# Varying a minibinder against sulfiredoxin

The target is sulfiredoxin from Alphaproteobacteria.

Target sequence: MFKPVELKIEEIYVPAERRKELDPEKVETVAEQILAEAGETPIQVREGKGRYVLVRGVHRLEARKALGEETIQAFIVAARQH

Starting binder sequence: SERLRAEIAQLEGDIRSVQRQMASIVRQLKEVAAAGDAGSQPAQDRARYLQNRLRAKIYLFIYLVQRLWATQAELAAQ

The predicted pose of the binder on its target:
């Protein structure tokens, strides 16, 4: 069973593909959900060299960062292979 | 590229400032929610005002983050 871990936001790198997806309105919506204490899915990261790399959840990550939180719940997933 | 590094430092400072402003708004929202008169019309009006201000700050925060990322990419291309 997958179990999320608590990660420091400063240790999570946002790659270019995820940066292109960022939509301010979606961040606002997620931030409102966080303040209303609605549940949300942990983000997904993979291990990289010396840091984590965001796989999914850029709006959730940026919303928590905006709200001044220092940590976030994340699933650590396997690196993709091609 | 001294210009781009200076711009990055300025953007980083602006982001931290906006985050502090948002943290203050969030604390005030929690205080309104915890107060003895939380259900009153004045308390609801103040919460709505604070929520609207928070939304505006989140939009500014995202704008600054996107500018930071773009400036970092420009520097890396040099």

All structures and binding effects here are model predictions, so experiments might show something different.

## Trp69→Ala

Problem: What happens when the binder's Trp69, on helix 2, becomes alanine?

Solution: Predicted affinity decreases sharply. In the parent, meaning the best design so far, Trp69 rests against the target's Val14, Arg19, Leu22 and Glu62. The mutant has no reliable predicted placement, probably because a methyl group cannot cover the surface that an indole ring does.

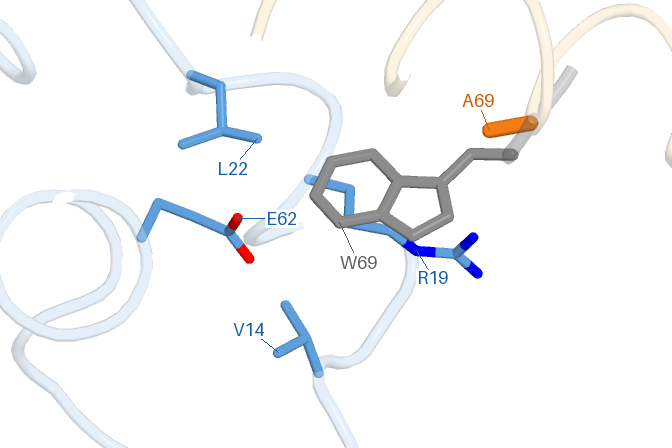
Trp69→Ala, with the old side chain gray, the new one orange, and target residues Val14, Arg19, Leu22 and Glu62 blue. Dashes in these pictures mark polar contacts in a single prediction; the description keeps to bonds found in a majority of the models.

## Gln19→Ser + Arg55→Glu

Problem: How does the binder fare with serine at 19, on helix 1, and glutamate at 55, on helix 2?

Solution: It ranks far lower. The parent's Gln19 hydrogen-bonds to the backbone of target Lys65, and its Arg55 forms a salt bridge with target Glu32. Serine may be too short and glutamate may be repelled, but the mutant's docking is uncertain and the effects cannot be separated.

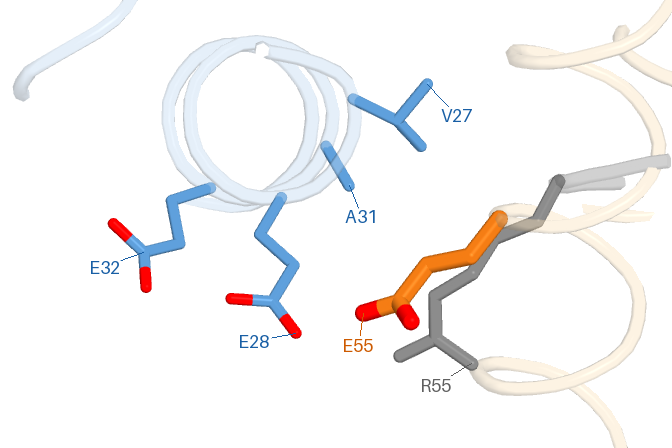
Arg55→Glu beside target Val27, Glu28, Ala31 and Glu32.

## Val26→Phe + Trp69→Asp

Problem: What comes of pairing phenylalanine at binder position 26, on helix 1, with aspartate at 69?

Solution: Computed binding goes down steeply, and no convincing complex emerges. The parent's Val26 touches target Leu35, where a ring might be crowded. Aspartate gives up tryptophan's broad surface and could bring negative charge near target Glu62.

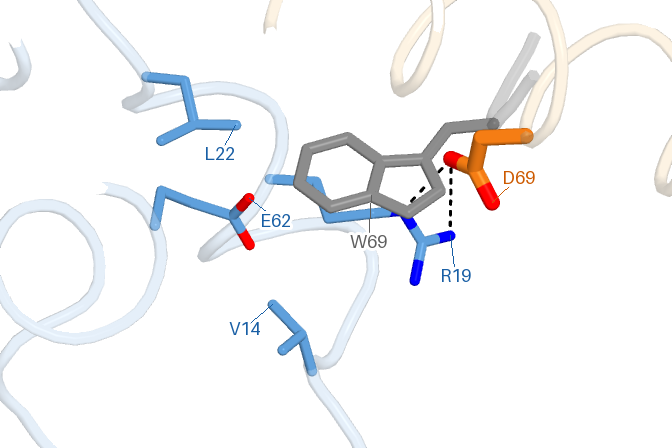
Trp69→Asp with target Val14, Arg19, Leu22 and Glu62.

## Met22→Trp + Phe61→His

Problem: How do tryptophan at 22, on the binder's first helix, and histidine at 61, on its second, perform together?

Solution: The mutant is far inferior by the score. Met22 lies against target Ala66, whereas Trp22 meets target Ala31 and Leu67. His61 keeps phenylalanine's contacts with target Lys65 and Ala66 and adds a hydrogen bond to target Glu62. These contacts do not explain the drop.

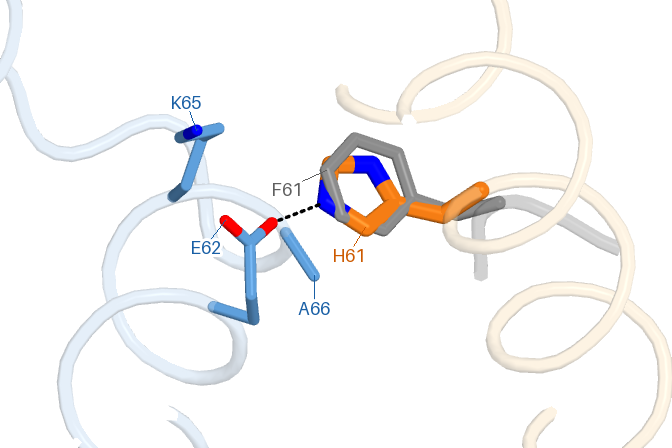
Phe61→His next to target Glu62, Lys65 and Ala66.

## Ile58→Lys

Problem: What does lysine do in place of Ile58 on the binder's helix 2?

Solution: It is predicted to be very harmful. Ile58 sits against target Val27 and Glu28, and the mutant cannot be placed with confidence. Despite the nearby acid, burying a charge beside valine is probably costly.

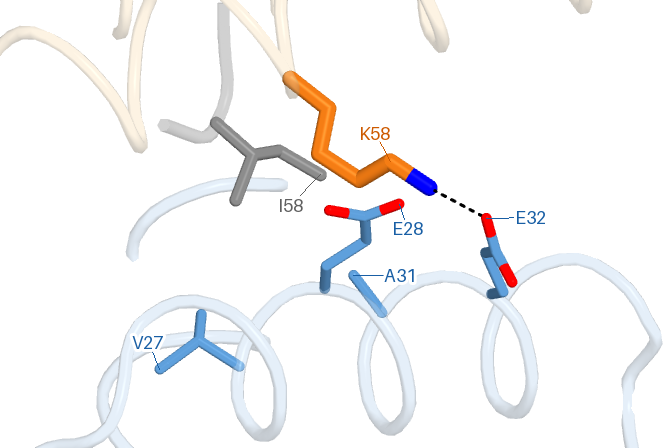
Ile58→Lys near target Val27, Glu28, Ala31 and Glu32.

## Phe61→Glu + Gln66→Met

Problem: What if the binder's helix 2 carries glutamate at 61 and methionine at 66?

Solution: Predicted affinity decreases greatly. Glu61 still touches target Ala66, but loses the packing against target Lys65 and sits near the like charge of target Glu62. The parent's Gln66 hydrogen-bonds to the backbone of target Leu22, a residue that methionine only grazes. Either replacement could contribute.

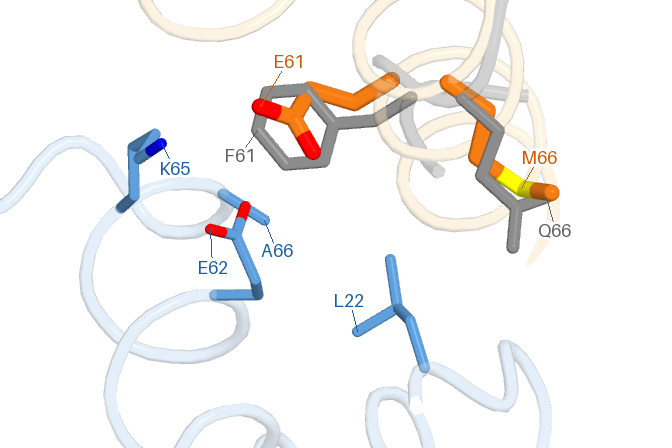
Phe61→Glu + Gln66→Met with target Leu22, Glu62, Lys65 and Ala66.

## Ile62→Trp

Problem: How does tryptophan compare with isoleucine at binder position 62, on helix 2?

Solution: It ranks much lower. Ile62 nestles among target Leu22, Pro24 and Val27. The mutant yields no trustworthy binding arrangement, which suggests that this nonpolar patch lacks room for an indole.

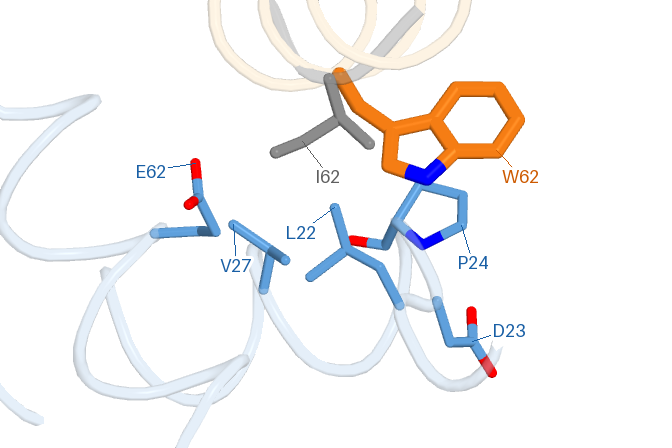
Ile62→Trp among target Leu22, Asp23, Pro24, Val27 and Glu62.

## Ile58→Lys + Trp69→Met

Problem: Where does a binder with lysine at 58 and methionine at 69 rank?

Solution: It falls far below the parent, with no dependable docked structure. Lys58 alone already causes a large drop, so this mutant says little about whether methionine can cover tryptophan's patch around target Val14 and Leu22.

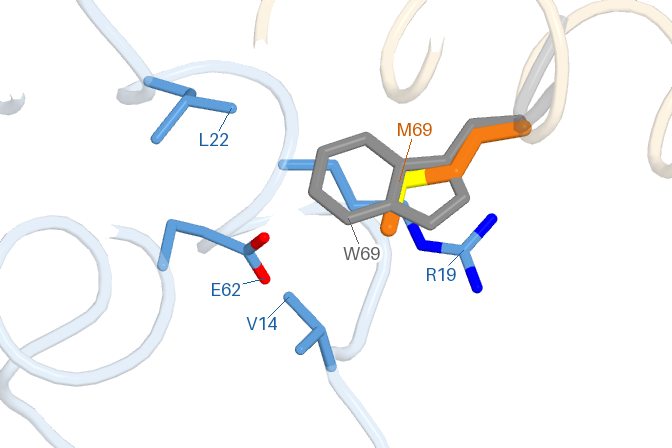
Trp69→Met, laid onto the parent's pose, with target Val14, Arg19, Leu22 and Glu62.

## Arg55→Lys + Trp69→Gln

Problem: What is the effect of lysine at binder position 55 together with glutamine at 69?

Solution: Computed binding goes down a long way, and the binder's position becomes uncertain. Lysine retains the charge that pairs with target Glu32, while glutamine swaps an aromatic surface for a smaller polar one. That makes Gln69 the likelier cause, though it is not tested alone.

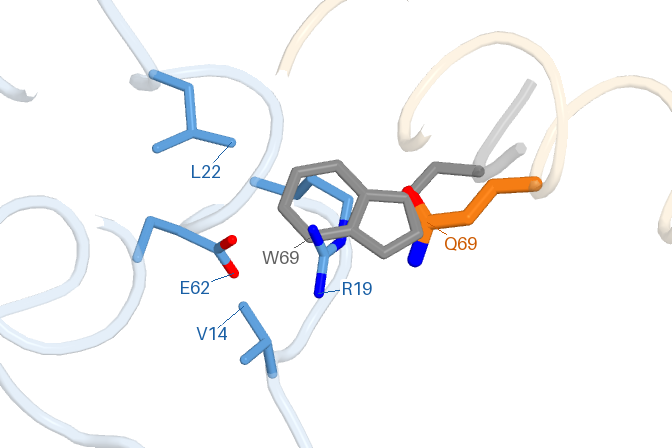
Trp69→Gln beside target Val14, Arg19, Leu22 and Glu62.

## Val26→Ile + Ile62→Met

Problem: How does the binder respond to two nonpolar replacements, isoleucine at 26 and methionine at 62?

Solution: It is inferior by the score. Ile26 preserves the contact with target Leu35, and Met62 keeps target Leu22, Pro24 and Val27 while also reaching target Glu62. The contacts show no obvious defect, although the longer, more flexible methionine may fit less neatly.

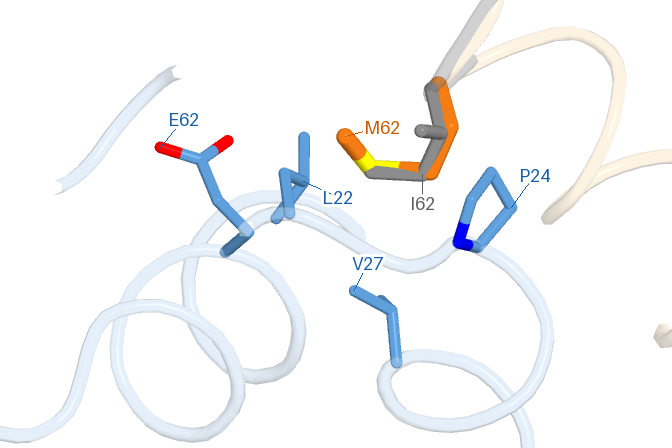
Ile62→Met with target Leu22, Pro24, Val27 and Glu62.

## Ile58→Asn + Phe61→Arg

Problem: What follows when binder positions 58 and 61 become asparagine and arginine?

Solution: Predicted affinity decreases. Asn58 trades packing against target Val27 and Glu28 for a hydrogen bond to the backbone of target Pro24. Arg61 keeps phenylalanine's packing and gains a salt bridge and a backbone hydrogen bond with target Glu62, but lies near the positive target Lys65. Elsewhere, the binder loses its Gln19 hydrogen bond and Arg55 salt bridge, so the losses seem to outweigh the gains.

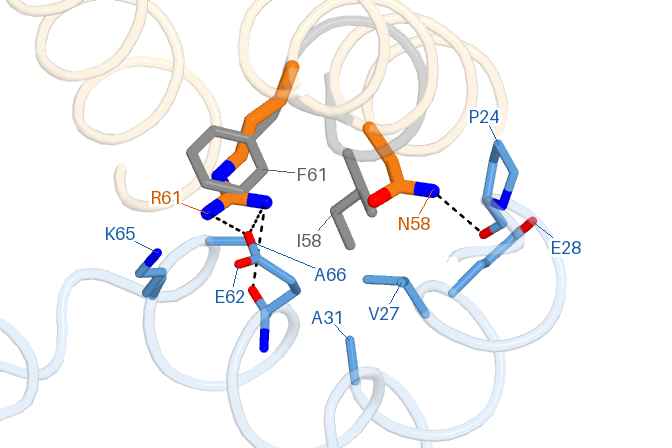
Ile58→Asn + Phe61→Arg with target residues including Pro24, Val27, Glu62 and Lys65.

## Ile62→Val

Problem: What does valine do at binder position 62?

Solution: Computed binding goes up markedly, and this mutant replaces the starting design as the parent. Valine, one carbon smaller, touches the same target residues, Leu22, Pro24 and Val27, so contacts alone do not explain the gain. A tight space would account for it, and would also fit the lower ranks of the tryptophan and methionine mutants.

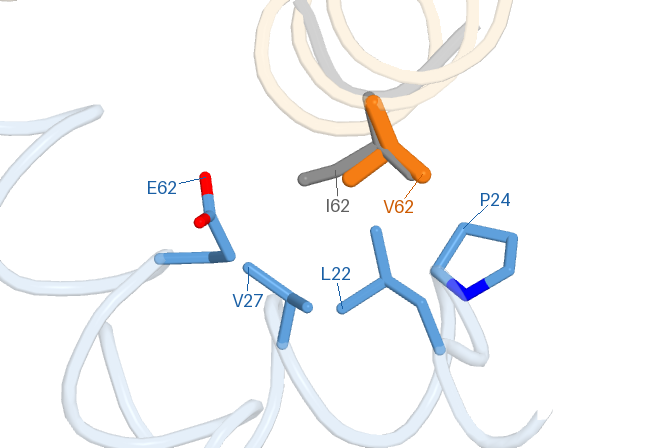
Ile62→Val among target Leu22, Pro24, Val27 and Glu62.

## Ala6→Arg

Problem: With Val62 in place, what happens when Ala6 on the binder's helix 1 becomes arginine?

Solution: The replacement is predicted to be harmless, with no real gain, and the parent stays. Neither side chain makes lasting contact with the target, which probably explains the indifference.

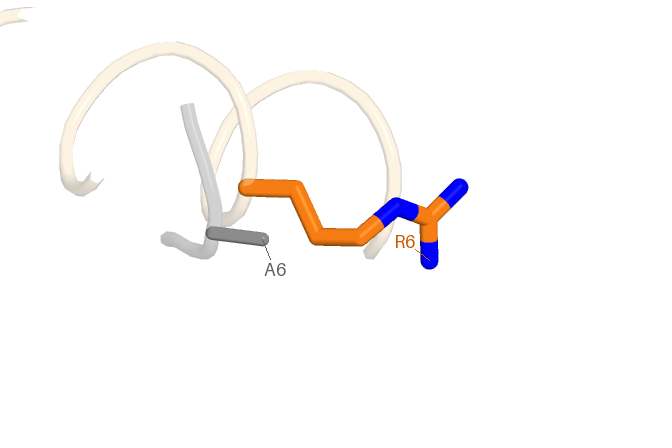
Ala6→Arg, with no target residue near enough to draw.

## Ala6→Arg + Ile58→Val

Problem: How does arginine at binder position 6 combine with valine at 58?

Solution: The mutant ranks about level with the parent and is not kept. Arg6 has no steady partner on the target, and Val58 meets target Val27 and Glu28 as isoleucine does. Either branched nonpolar side chain appears to serve here.

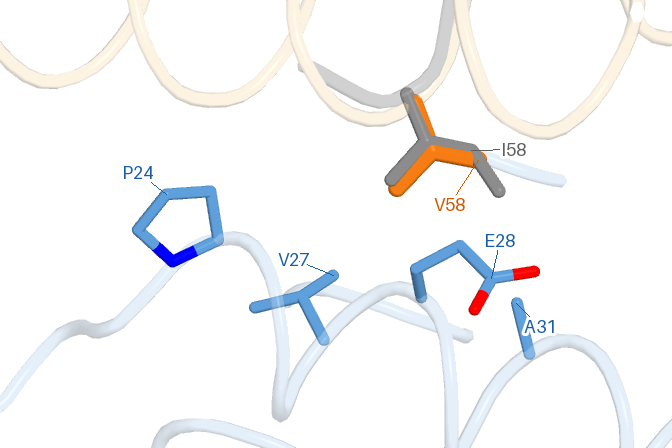
Ile58→Val near target Pro24, Val27, Glu28 and Ala31.

## Ala6→Arg + Met22→Ser

Problem: What results from arginine at binder position 6 alongside serine at 22?

Solution: The pair is predicted to be helpful, and both replacements enter the new parent. Where Met22 leans on target Ala66, Ser22 hydrogen-bonds to that residue's backbone and touches target Leu67. Binder Leu54 also regains its contact with target Leu67, and binder Ile58 now reaches target Ala66. Since Arg6 alone changes little, serine probably deserves the credit, perhaps because its small size lets the helices settle closer.

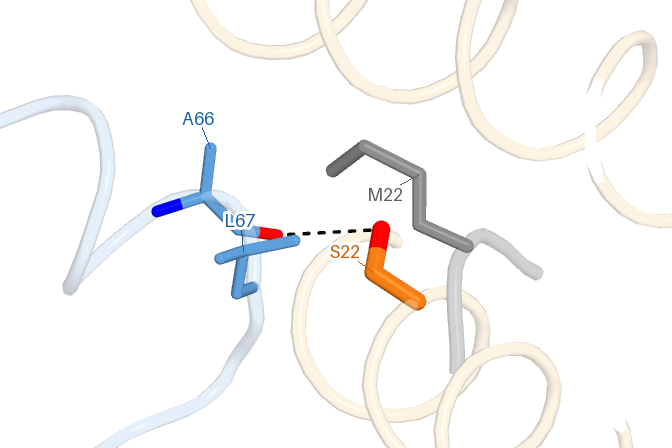
Met22→Ser next to target Ala66 and Leu67.

## Trp69→Lys

Problem: How does this parent fare with lysine at position 69?

Solution: Predicted affinity decreases steeply. Of tryptophan's packing partners, lysine keeps only target Arg19, whose positive charge it shares. Binder Phe61 also loses the contact it has with target Glu62 in the parent, and binder Gln66 loses both its hydrogen bond and its packing with target Leu22. Tryptophan therefore seems to hold its neighbors in place too.

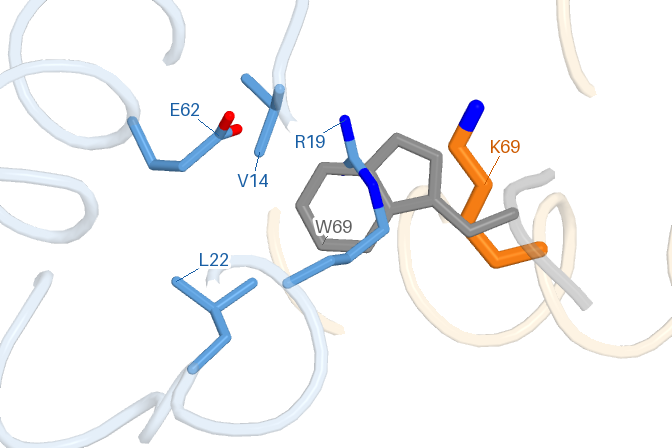
Trp69→Lys with target Val14, Arg19, Leu22 and Glu62.

## Ile58→Glu + Phe61→Trp

Problem: What do glutamate at 58 and tryptophan at 61 do to the binder?

Solution: The mutant ranks far lower and lacks a credible modelled complex. The parent's Ile58 contacts target Val27, Glu28 and Ala66, while its Phe61 contacts target Glu62, Lys65 and Ala66. Repulsion from target Glu28, crowding by the larger ring, or both could be responsible.

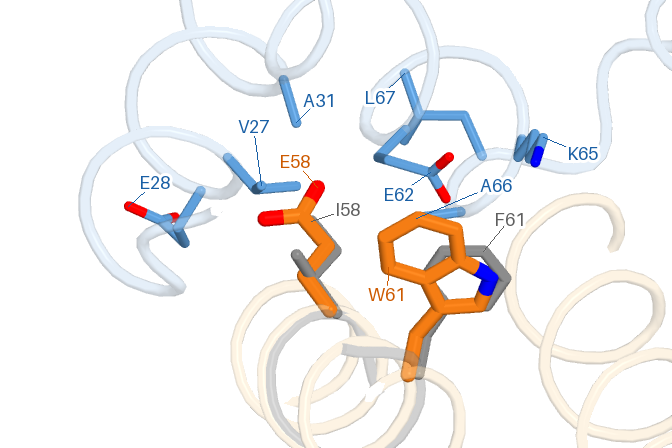
Ile58→Glu + Phe61→Trp, laid onto the parent's pose, with target residues including Val27, Glu28, Glu62, Lys65 and Ala66.

## Ala6→Arg + Met22→Ser + Ile62→Val

The best design overall carries these three replacements. It ranks far above the start, and its interface is predicted with confidence.

Final binder sequence: SERLRREIAQLEGDIRSVQRQSASIVRQLKEVAAAGDAGSQPAQDRARYLQNRLRAKIYLFVYLVQRLWATQAELAAQ

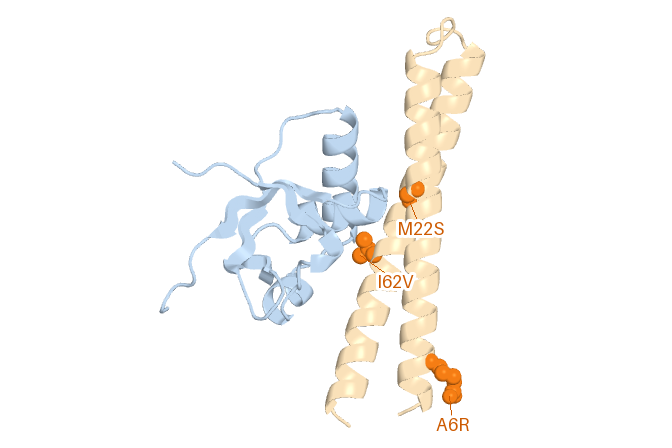
The final complex, with the target pale blue, the binder pale orange, and side chains that differ from the start as orange spheres.

## What this target wants from a binder

The predictions favor a largely nonpolar face on helix 2, anchored by Trp69 against target Val14, Arg19, Leu22 and Glu62. They prefer compact valine at binder position 62 and accept isoleucine or valine at 58. Phenylalanine looks suitable at 61, though its alternatives appear only in paired replacements. Around this core, binder Val26, Leu54 and Tyr59 rest against target Leu35, Leu67 and the Pro24 region, respectively.

The favored polar contacts mostly reach the target's backbone: binder Gln19 to target Lys65, the small binder Ser22 to target Ala66, and binder Gln66 to target Leu22. Binder Arg55 supplies positive charge, pairing with target Glu32 at the start and target Glu28 in the final design.

On the binder, the predictions argue against replacing Trp69, adding bulk at 62 or putting charge at 58. They also caution against judging a mutant by its new hydrogen bonds or salt bridges, since it can gain them and still rank lower.